A phenylalanine on a helix, beside an open strand edge, marks the binding site on this dodecin domain-containing protein from Streptosporangiaceae. All structures and effects on binding described here are computed, and none has been tested by experiment.

Target: MSVRKFPLTLRVAVTGATPDEIREAAVAQALAFFGSSTELDIISAEAEPEGEHHSRYRAVVVFRKVA

Starting minibinder: SPPEVFEDEFAFRGRRLRVRVVVRRDPDRPGYFIVRINDDPPRRYRVVDGILRFQKQIARNTYLVFVFRVRDGRLTDIDAYALVLDPAYLRLLQ

Predicted starting complex, target first:
């Protein structure tokens, strides 16, 4: 039987007004997903303005679970 | 060709979640694959631009997304990720 593992990354879609707010929201969701003691690496983050005033952003943060 | 089996197990919201994906070419439809995720009914997916993409919702705000590259009828590059949508983000989509 040939059973292969697949690498799993986590993408978290969040909103926030500042980079710190975005990071904190994303990390909270990632820890809720994997468990509060999980060590995580941020691989990338991309954000775009939400609406016309550019006061808030929507973002996707990509995590990898550290073993 | 024989089916290919992919499997992983990870912690998800305080429990262990086992995911088993069985993928095989559809013998009756060129360019299609038959995919079964865990005990879900098998589904057919069409290859688009060399990519076989499918997903499974595992919670209200959470999806497992699979993106497999197909070359010469075979799966070559295997990518998978979980996608979590924060509740505030979800409200923007509605």
């Amino acid at each position: 039987m040939s059973v292969r593992k697949f690498p799993l990354t986590l993408r978290v879609a969040v909103t926030g007004a500042t980079p710190d707010e975005i990071r904190e929201a994303a990390v909270a969701q990632a820890l809720a997903f994997f468990g509060s003691s999980t060590e995580l690496d941020i691989i990338s983050a991309e954000a775009e303005p939400e609406g016309e005033h550019h006061s808030r952003y929507r973002a996707v943060v990509v995590f990898r679970k550290v073993a | 060709s024989p089916p290919e089996v992919f499997e992983d197990e990870f912690a998800f919201r305080g429990r262990r979640l086992r995911v088993r994906v069985v993928v095989r070419r559809d013998p009756d439809r060129p360019g299609y694959f038959i995919v079964r995720i865990n005990d879900d009914p098998p589904r057919r997916y069409r290859v688009v631009d060399g990519i076989l993409r499918f997903q499974k919702q595992i919670a209200r705000n959470t999806y497992l997304v699979f993106v497999f590259r197909v070359r010469d009828g075979r799966l070559t590059d295997i990518d998978a990720y979980a996608l979590v949508l924060d509740p505030a983000y979800l409200r923007l989509l509605q």

The binder's first and seventh strands pair with the target's backbone, while its side chains meet target Phe6 and Phe33. Every replacement is made in the binder and compared with the baseline, the best design so far.

## Trial 1: Position 12

Glutamine in place of Phe12 leaves computed binding about level, and the baseline stays. Glutamine still rests against target Phe33, so this first-strand contact apparently needs no ring.

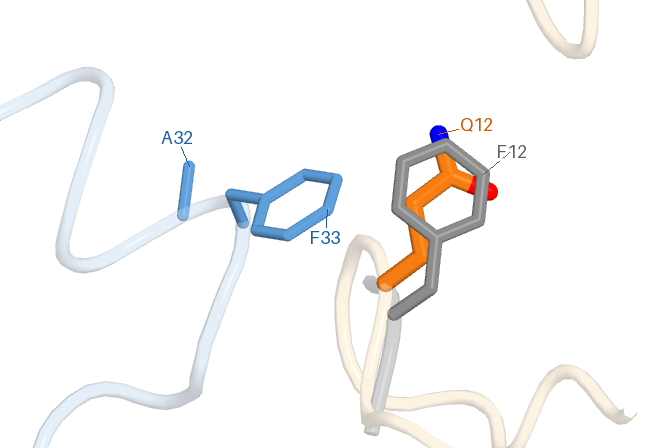
Glutamine in place of Phe12 near target Ala32 and Phe33, with old side chains gray, new ones orange and target residues blue. Throughout, dashed lines are the polar contacts of just the one model drawn; the text follows the consensus of the predictions, so the two can differ.

## Trial 2: Positions 10, 80 and 82

With tyrosine in place of Phe10, glutamine in place of Ala80 and aspartate in place of Ala82, the design ranks far worse and is dropped. No reliable complex is predicted. The original residues lie against target Phe6, Leu8 and Phe33, a greasy surface that probably suits polar groups poorly.

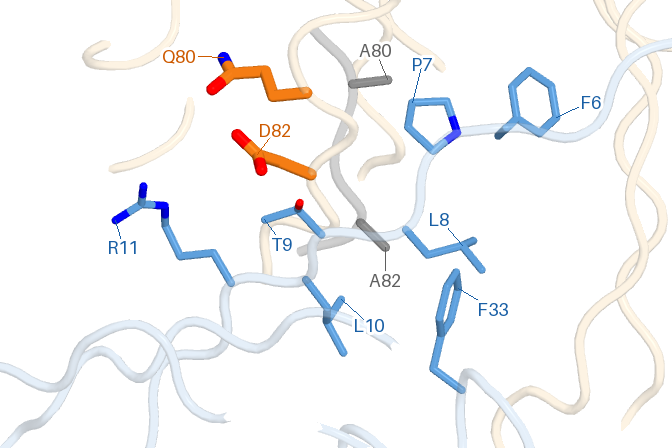
Glutamine and aspartate in place of Ala80 and Ala82, near target Phe6 and Phe33.

## Trial 3: Positions 81 and 85

Isoleucine in place of both Tyr81 and Leu85 ranks lower and is discarded. Tyrosine spans target Thr9 and Arg11, whereas isoleucine reaches only Arg11. Closer contact between residue 85 and target Ala13 seemingly fails to compensate.

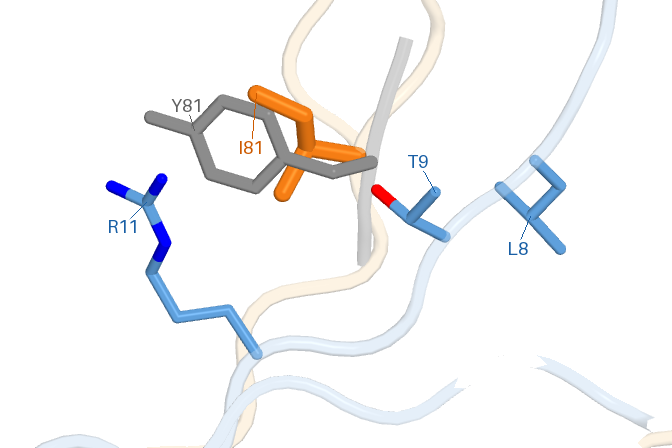
Isoleucine in place of Tyr81, near target Thr9 and Arg11.

## Trial 4: Positions 11 and 80

Proline in place of Ala11, with serine in place of Ala80, sends computed binding up and becomes the baseline. Proline settles against target Phe34, which alanine only grazes, and binder Arg13 and Gly14 gain backbone hydrogen bonds there. These gains may outweigh residue 80's lost backbone bond to target Thr9.

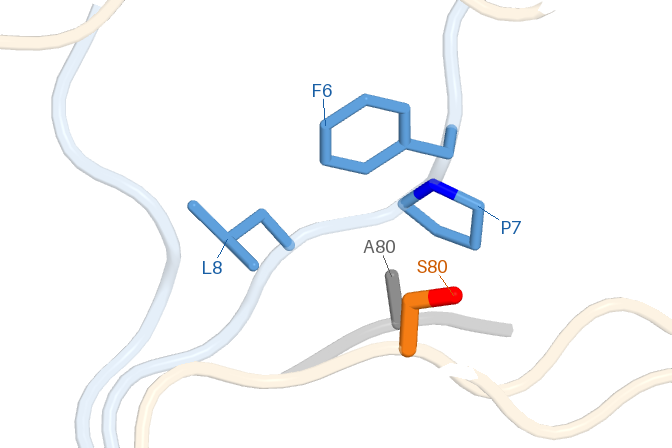
Serine in place of Ala80, near target Phe6 and Pro7.

## Trial 5: Positions 61 and 78

Glutamate in place of Asn61 and leucine in place of Ile78 rank about equally with the baseline, which stands. Leucine adds target Phe6 to its contact with Pro7, but the binder's backbone bonds to target Phe34 disappear. Residue 61 hardly participates in either form.

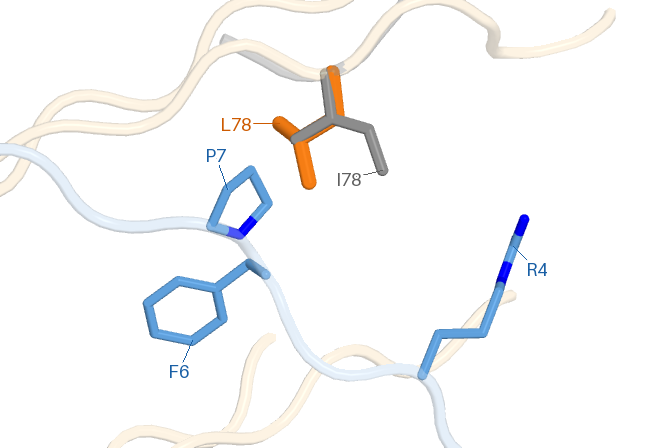
Leucine in place of Ile78, near target Phe6 and Pro7.

## Trial 6: Positions 78 and 85

Computed binding goes down sharply with aspartate in place of Ile78 and valine in place of Leu85, so neither is kept. Valine meets target Ala13, but aspartate abandons target Pro7. Putting a charge beside that nonpolar ring is a plausible cost.

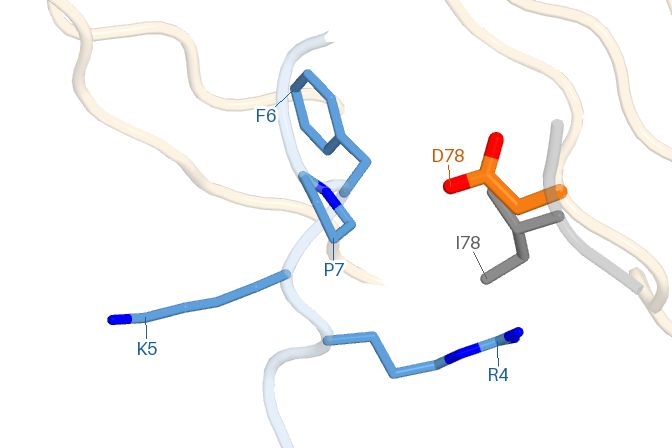
Aspartate in place of Ile78, near target Lys5, Phe6 and Pro7.

## Trial 7: Position 8

Asparagine in place of Asp8 scores above the baseline and succeeds it. Salt bridges to target Lys5 and Lys65 give way to a hydrogen bond with the backbone of target Phe6, where binder Glu7 also gains a bond. Unlike aspartate, the amide can donate hydrogen bonds, which may improve strand pairing.

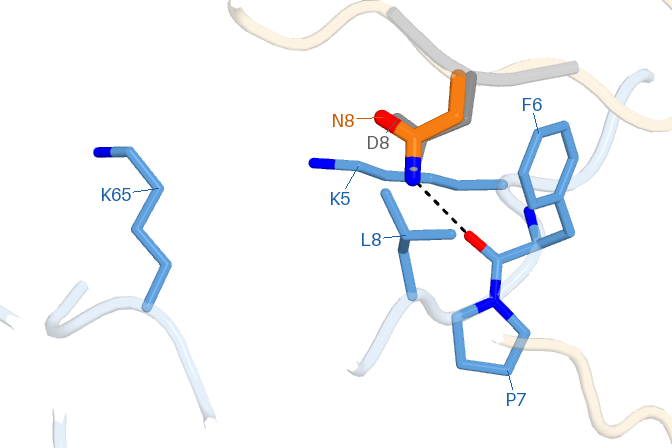
Asparagine in place of Asp8, near target Lys5, Phe6 and Lys65.

## Trial 8: Positions 78, 79 and 82

Phenylalanine in place of Ile78, glutamine in place of Asp79 and tyrosine in place of Ala82 rank much lower and are rejected. Tyrosine reaches target Leu10 but loses the backbone bond to target Thr9. Binder Phe10 and Pro11 also leave target Phe33 and Phe34, suggesting crowding.

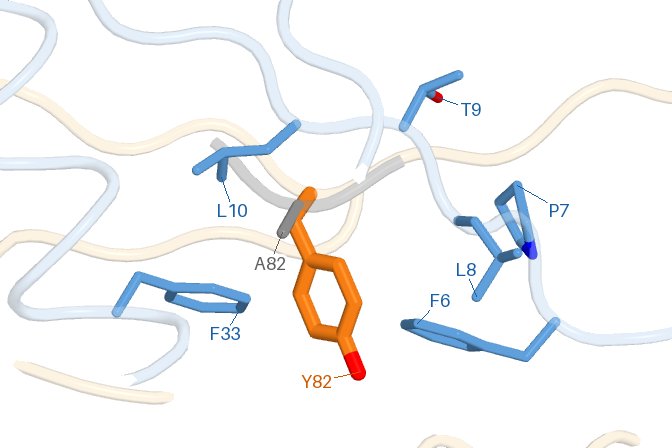
Tyrosine in place of Ala82, near target Thr9, Leu10 and Phe33.

## Trial 9: Positions 7, 12 and 85

The design scores below the baseline with methionine in place of Glu7, leucine in place of Phe12 and arginine in place of Leu85, and is set aside. All three still touch the target. Backbone bonds to target Phe33 and Phe34 are lost, though no single replacement can be blamed.

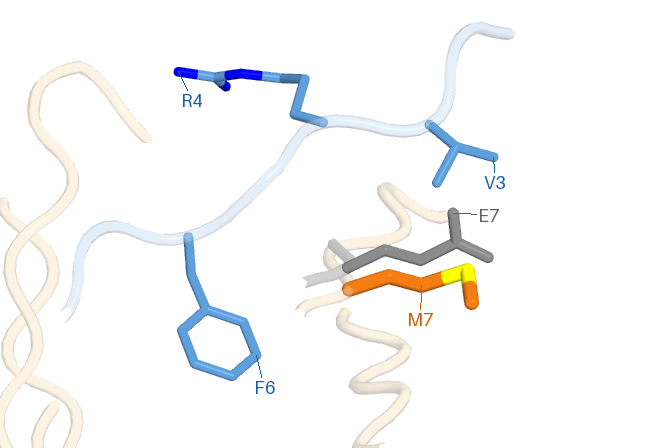
Methionine in place of Glu7, near target Val3, Arg4 and Phe6.

## Trial 10: Positions 8, 11 and 80

Aspartate in place of Asn8, alanine in place of Pro11 and arginine in place of Ser80 rank worse, leaving the baseline intact. Residues 8 and 80 lose their hydrogen bonds to the backbone of target Phe6 and Pro7, and alanine scarcely reaches target Phe34. Arginine's contacts with target Phe6 and Leu8 apparently cannot repay this.

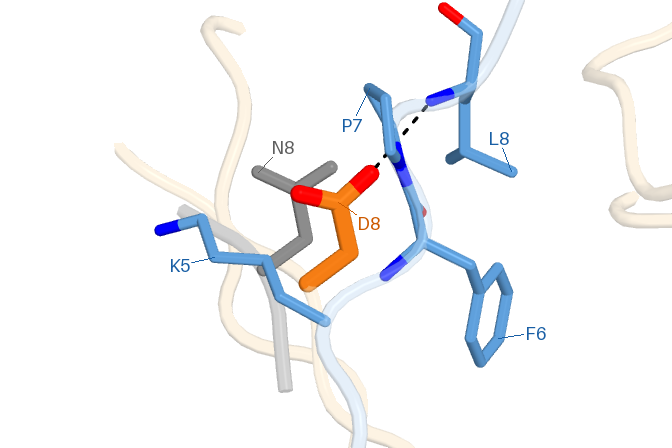
Aspartate in place of Asn8, near target Lys5 and Phe6.

## Trial 11: Positions 10, 13 and 66

Arginine in place of Phe10, glutamine in place of Arg13 and tyrosine in place of Phe66 score far below the baseline and are dropped. Arginine keeps target Leu8 but loses Phe33, probably a poor exchange for an aromatic ring. Backbone bonds to target Phe34 also vanish, while tyrosine still meets target Phe6.

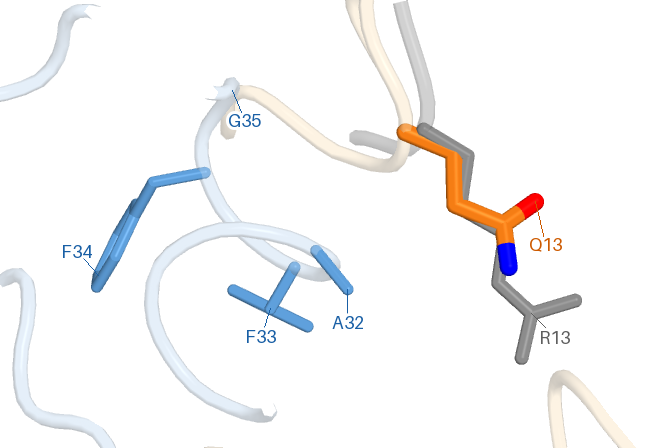
Glutamine in place of Arg13, near target Phe33 and Phe34.

## Trial 12: Positions 8 and 12

With aspartate in place of Asn8 and tyrosine in place of Phe12, computed binding barely moves and the baseline holds. Aspartate trades the hydrogen bond to target Phe6 for a salt bridge to target Lys65, and tyrosine keeps target Phe33. Asparagine's advantage may therefore depend on its surroundings.

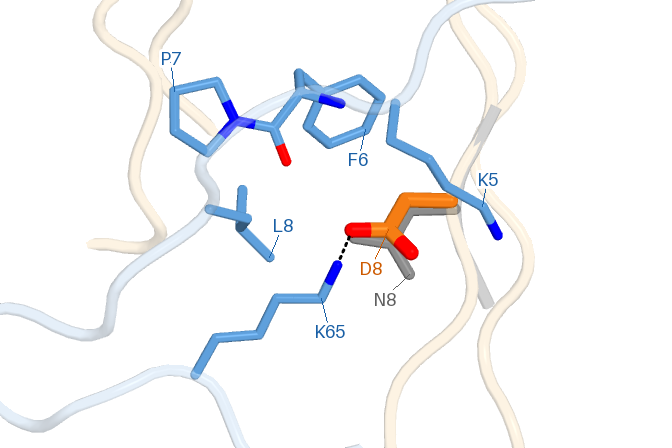
Aspartate in place of Asn8, near target Phe6 and Lys65.

## Trial 13: Positions 78 and 92

Valine in place of Ile78 and tryptophan in place of Leu92 rank level with the baseline and are not adopted. Valine touches target Pro7. On the binder's helix, tryptophan retains target Glu50 and Arg58 and adds a hydrogen bond to Glu50, without evident benefit.

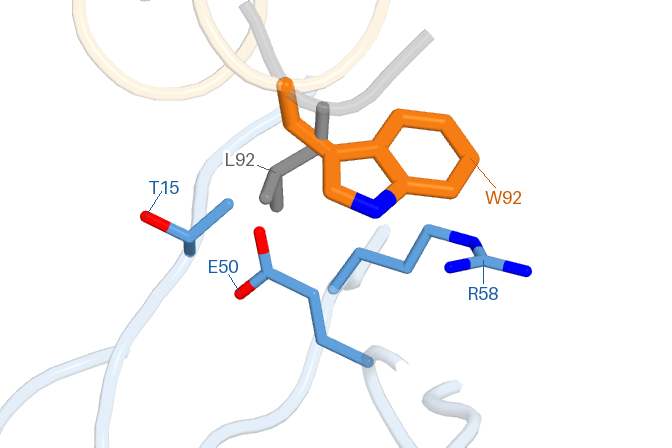
Tryptophan in place of Leu92, near target Glu50 and Arg58.

## Trial 14: Positions 78, 86 and 89

Computed binding goes down with tyrosine in place of Ile78, glutamate in place of Asp86 and glutamine in place of Tyr89, so the baseline remains. Glutamate loses hydrogen bonds to target Ala13 and Gln29 and approaches target Glu50, which probably repels it. Glutamine gives up the ring's broad contact with target Ala13, Val14, Thr15 and Arg58.

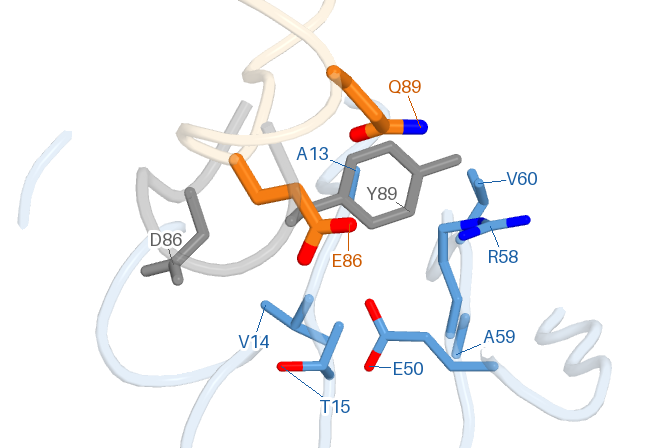
Glutamate and glutamine in place of Asp86 and Tyr89, near target Ala13, Glu50 and Arg58.

## Trial 15: Positions 82 and 86

Leucine in place of Ala82 and serine in place of Asp86 score about the same as the baseline, which is retained. Leucine fits against target Leu8, Phe33 and Phe34 while preserving strand pairing, and serine keeps the backbone bond to target Ala13. Lost bonds in the binder's first loop may offset the added packing.

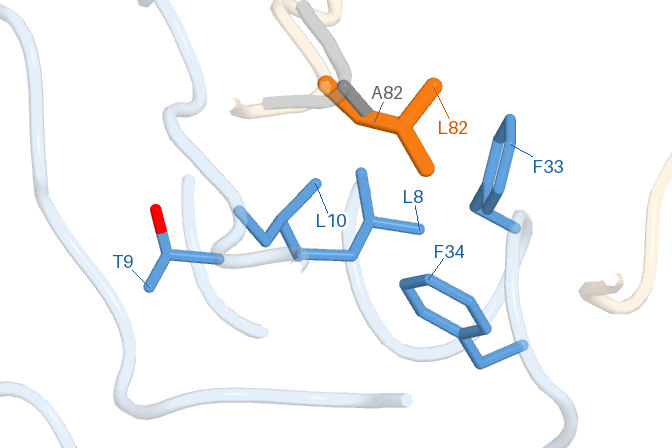
Leucine in place of Ala82, near target Leu8, Phe33 and Phe34.

## Trial 16: Positions 85 and 89

Arginine in place of Leu85, with leucine in place of Tyr89, ranks far lower and is discarded. Arginine finds no stable partner, and leucine touches the same target residues as tyrosine, so these contacts explain little. Binder Arg91 now nears target Arg58, possibly adding repulsion.

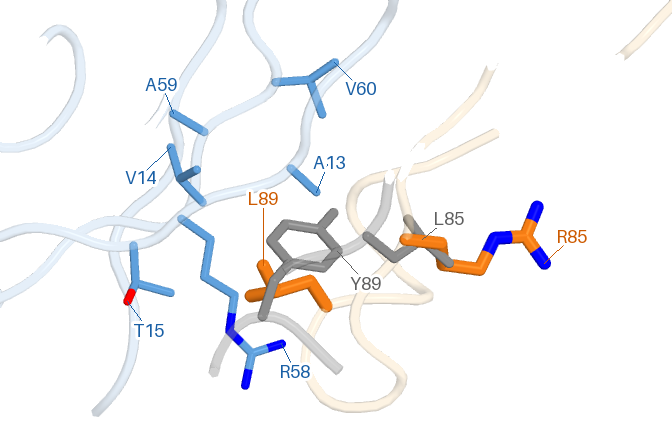
Arginine and leucine in place of Leu85 and Tyr89, near target Ala13 and Arg58.

## Trial 17: Positions 6, 16 and 77

Leucine in place of Phe6, proline in place of Arg16 and glycine in place of Asp77 rank higher and form the new baseline. Leucine keeps target Phe6 but releases Arg4, and binder Ile78 now packs against both. Residues 16 and 77 make no lasting target contact, so any contribution from them is probably indirect.

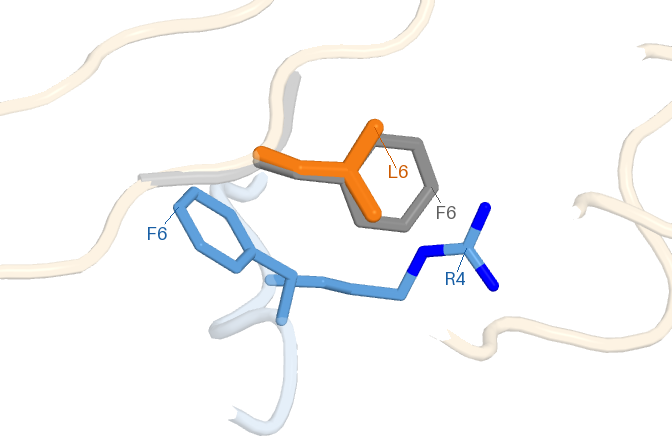
Leucine in place of binder Phe6, near target Arg4 and Phe6.

## Trial 18: Positions 58 and 92

Valine in place of Ile58 and asparagine in place of Leu92 leave computed binding essentially unchanged, and neither is kept. Valine falls short of target Phe33. Asparagine loses target Thr15 and Arg58 but hydrogen-bonds to Glu50, suggesting tolerance at this position.

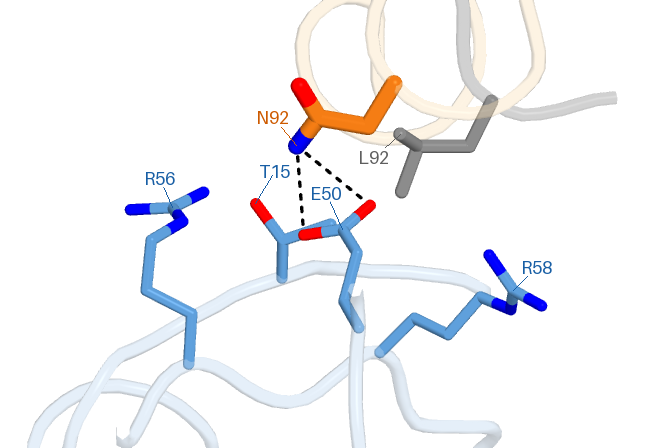
Asparagine in place of Leu92, near target Thr15, Glu50 and Arg58.

## What the target wants

The best design comes from trial 17 and ranks far above the start, carrying Leu6, Asn8, Pro11, Pro16, Gly77 and Ser80.

Final minibinder: SPPEVLENEFPFRGRPLRVRVVVRRDPDRPGYFIVRINDDPPRRYRVVDGILRFQKQIARNTYLVFVFRVRDGRLTGIDSYALVLDPAYLRLLQ

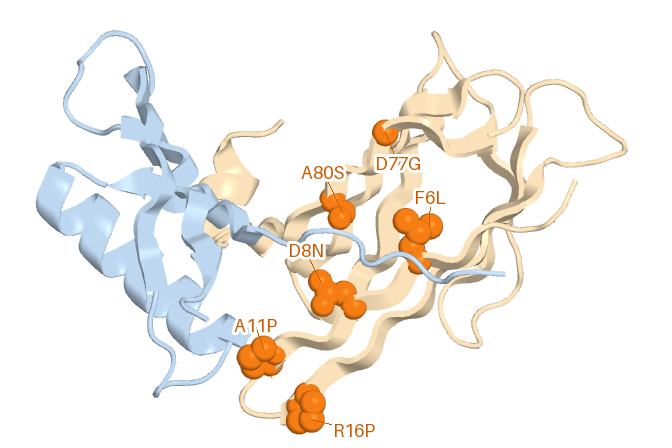
The final complex, with the target pale blue, the binder pale orange and side chains that differ from the start as orange spheres.

The predictions favor backbone pairing with the target's strand at Arg4, Phe6, Thr9, Arg11 and Ala13, backed by nonpolar cover. Binder Leu6, Phe66 and Ile78 cover target Phe6, while binder Phe10, Ala82 and Val84 cover target Phe33, with Pro11 against target Phe34. Small polar side chains suit binder positions 8, 80 and 86, where they can form hydrogen bonds. Tyrosines at 81 and 89 appear worth keeping, whereas 12 and 92 tolerate variety.

Though drawn from combined replacements, the predictions argue against charge at binder positions 10, 78 and 82, a bulky ring at 82, arginine at 85, and like charges near target Glu50 or Arg58.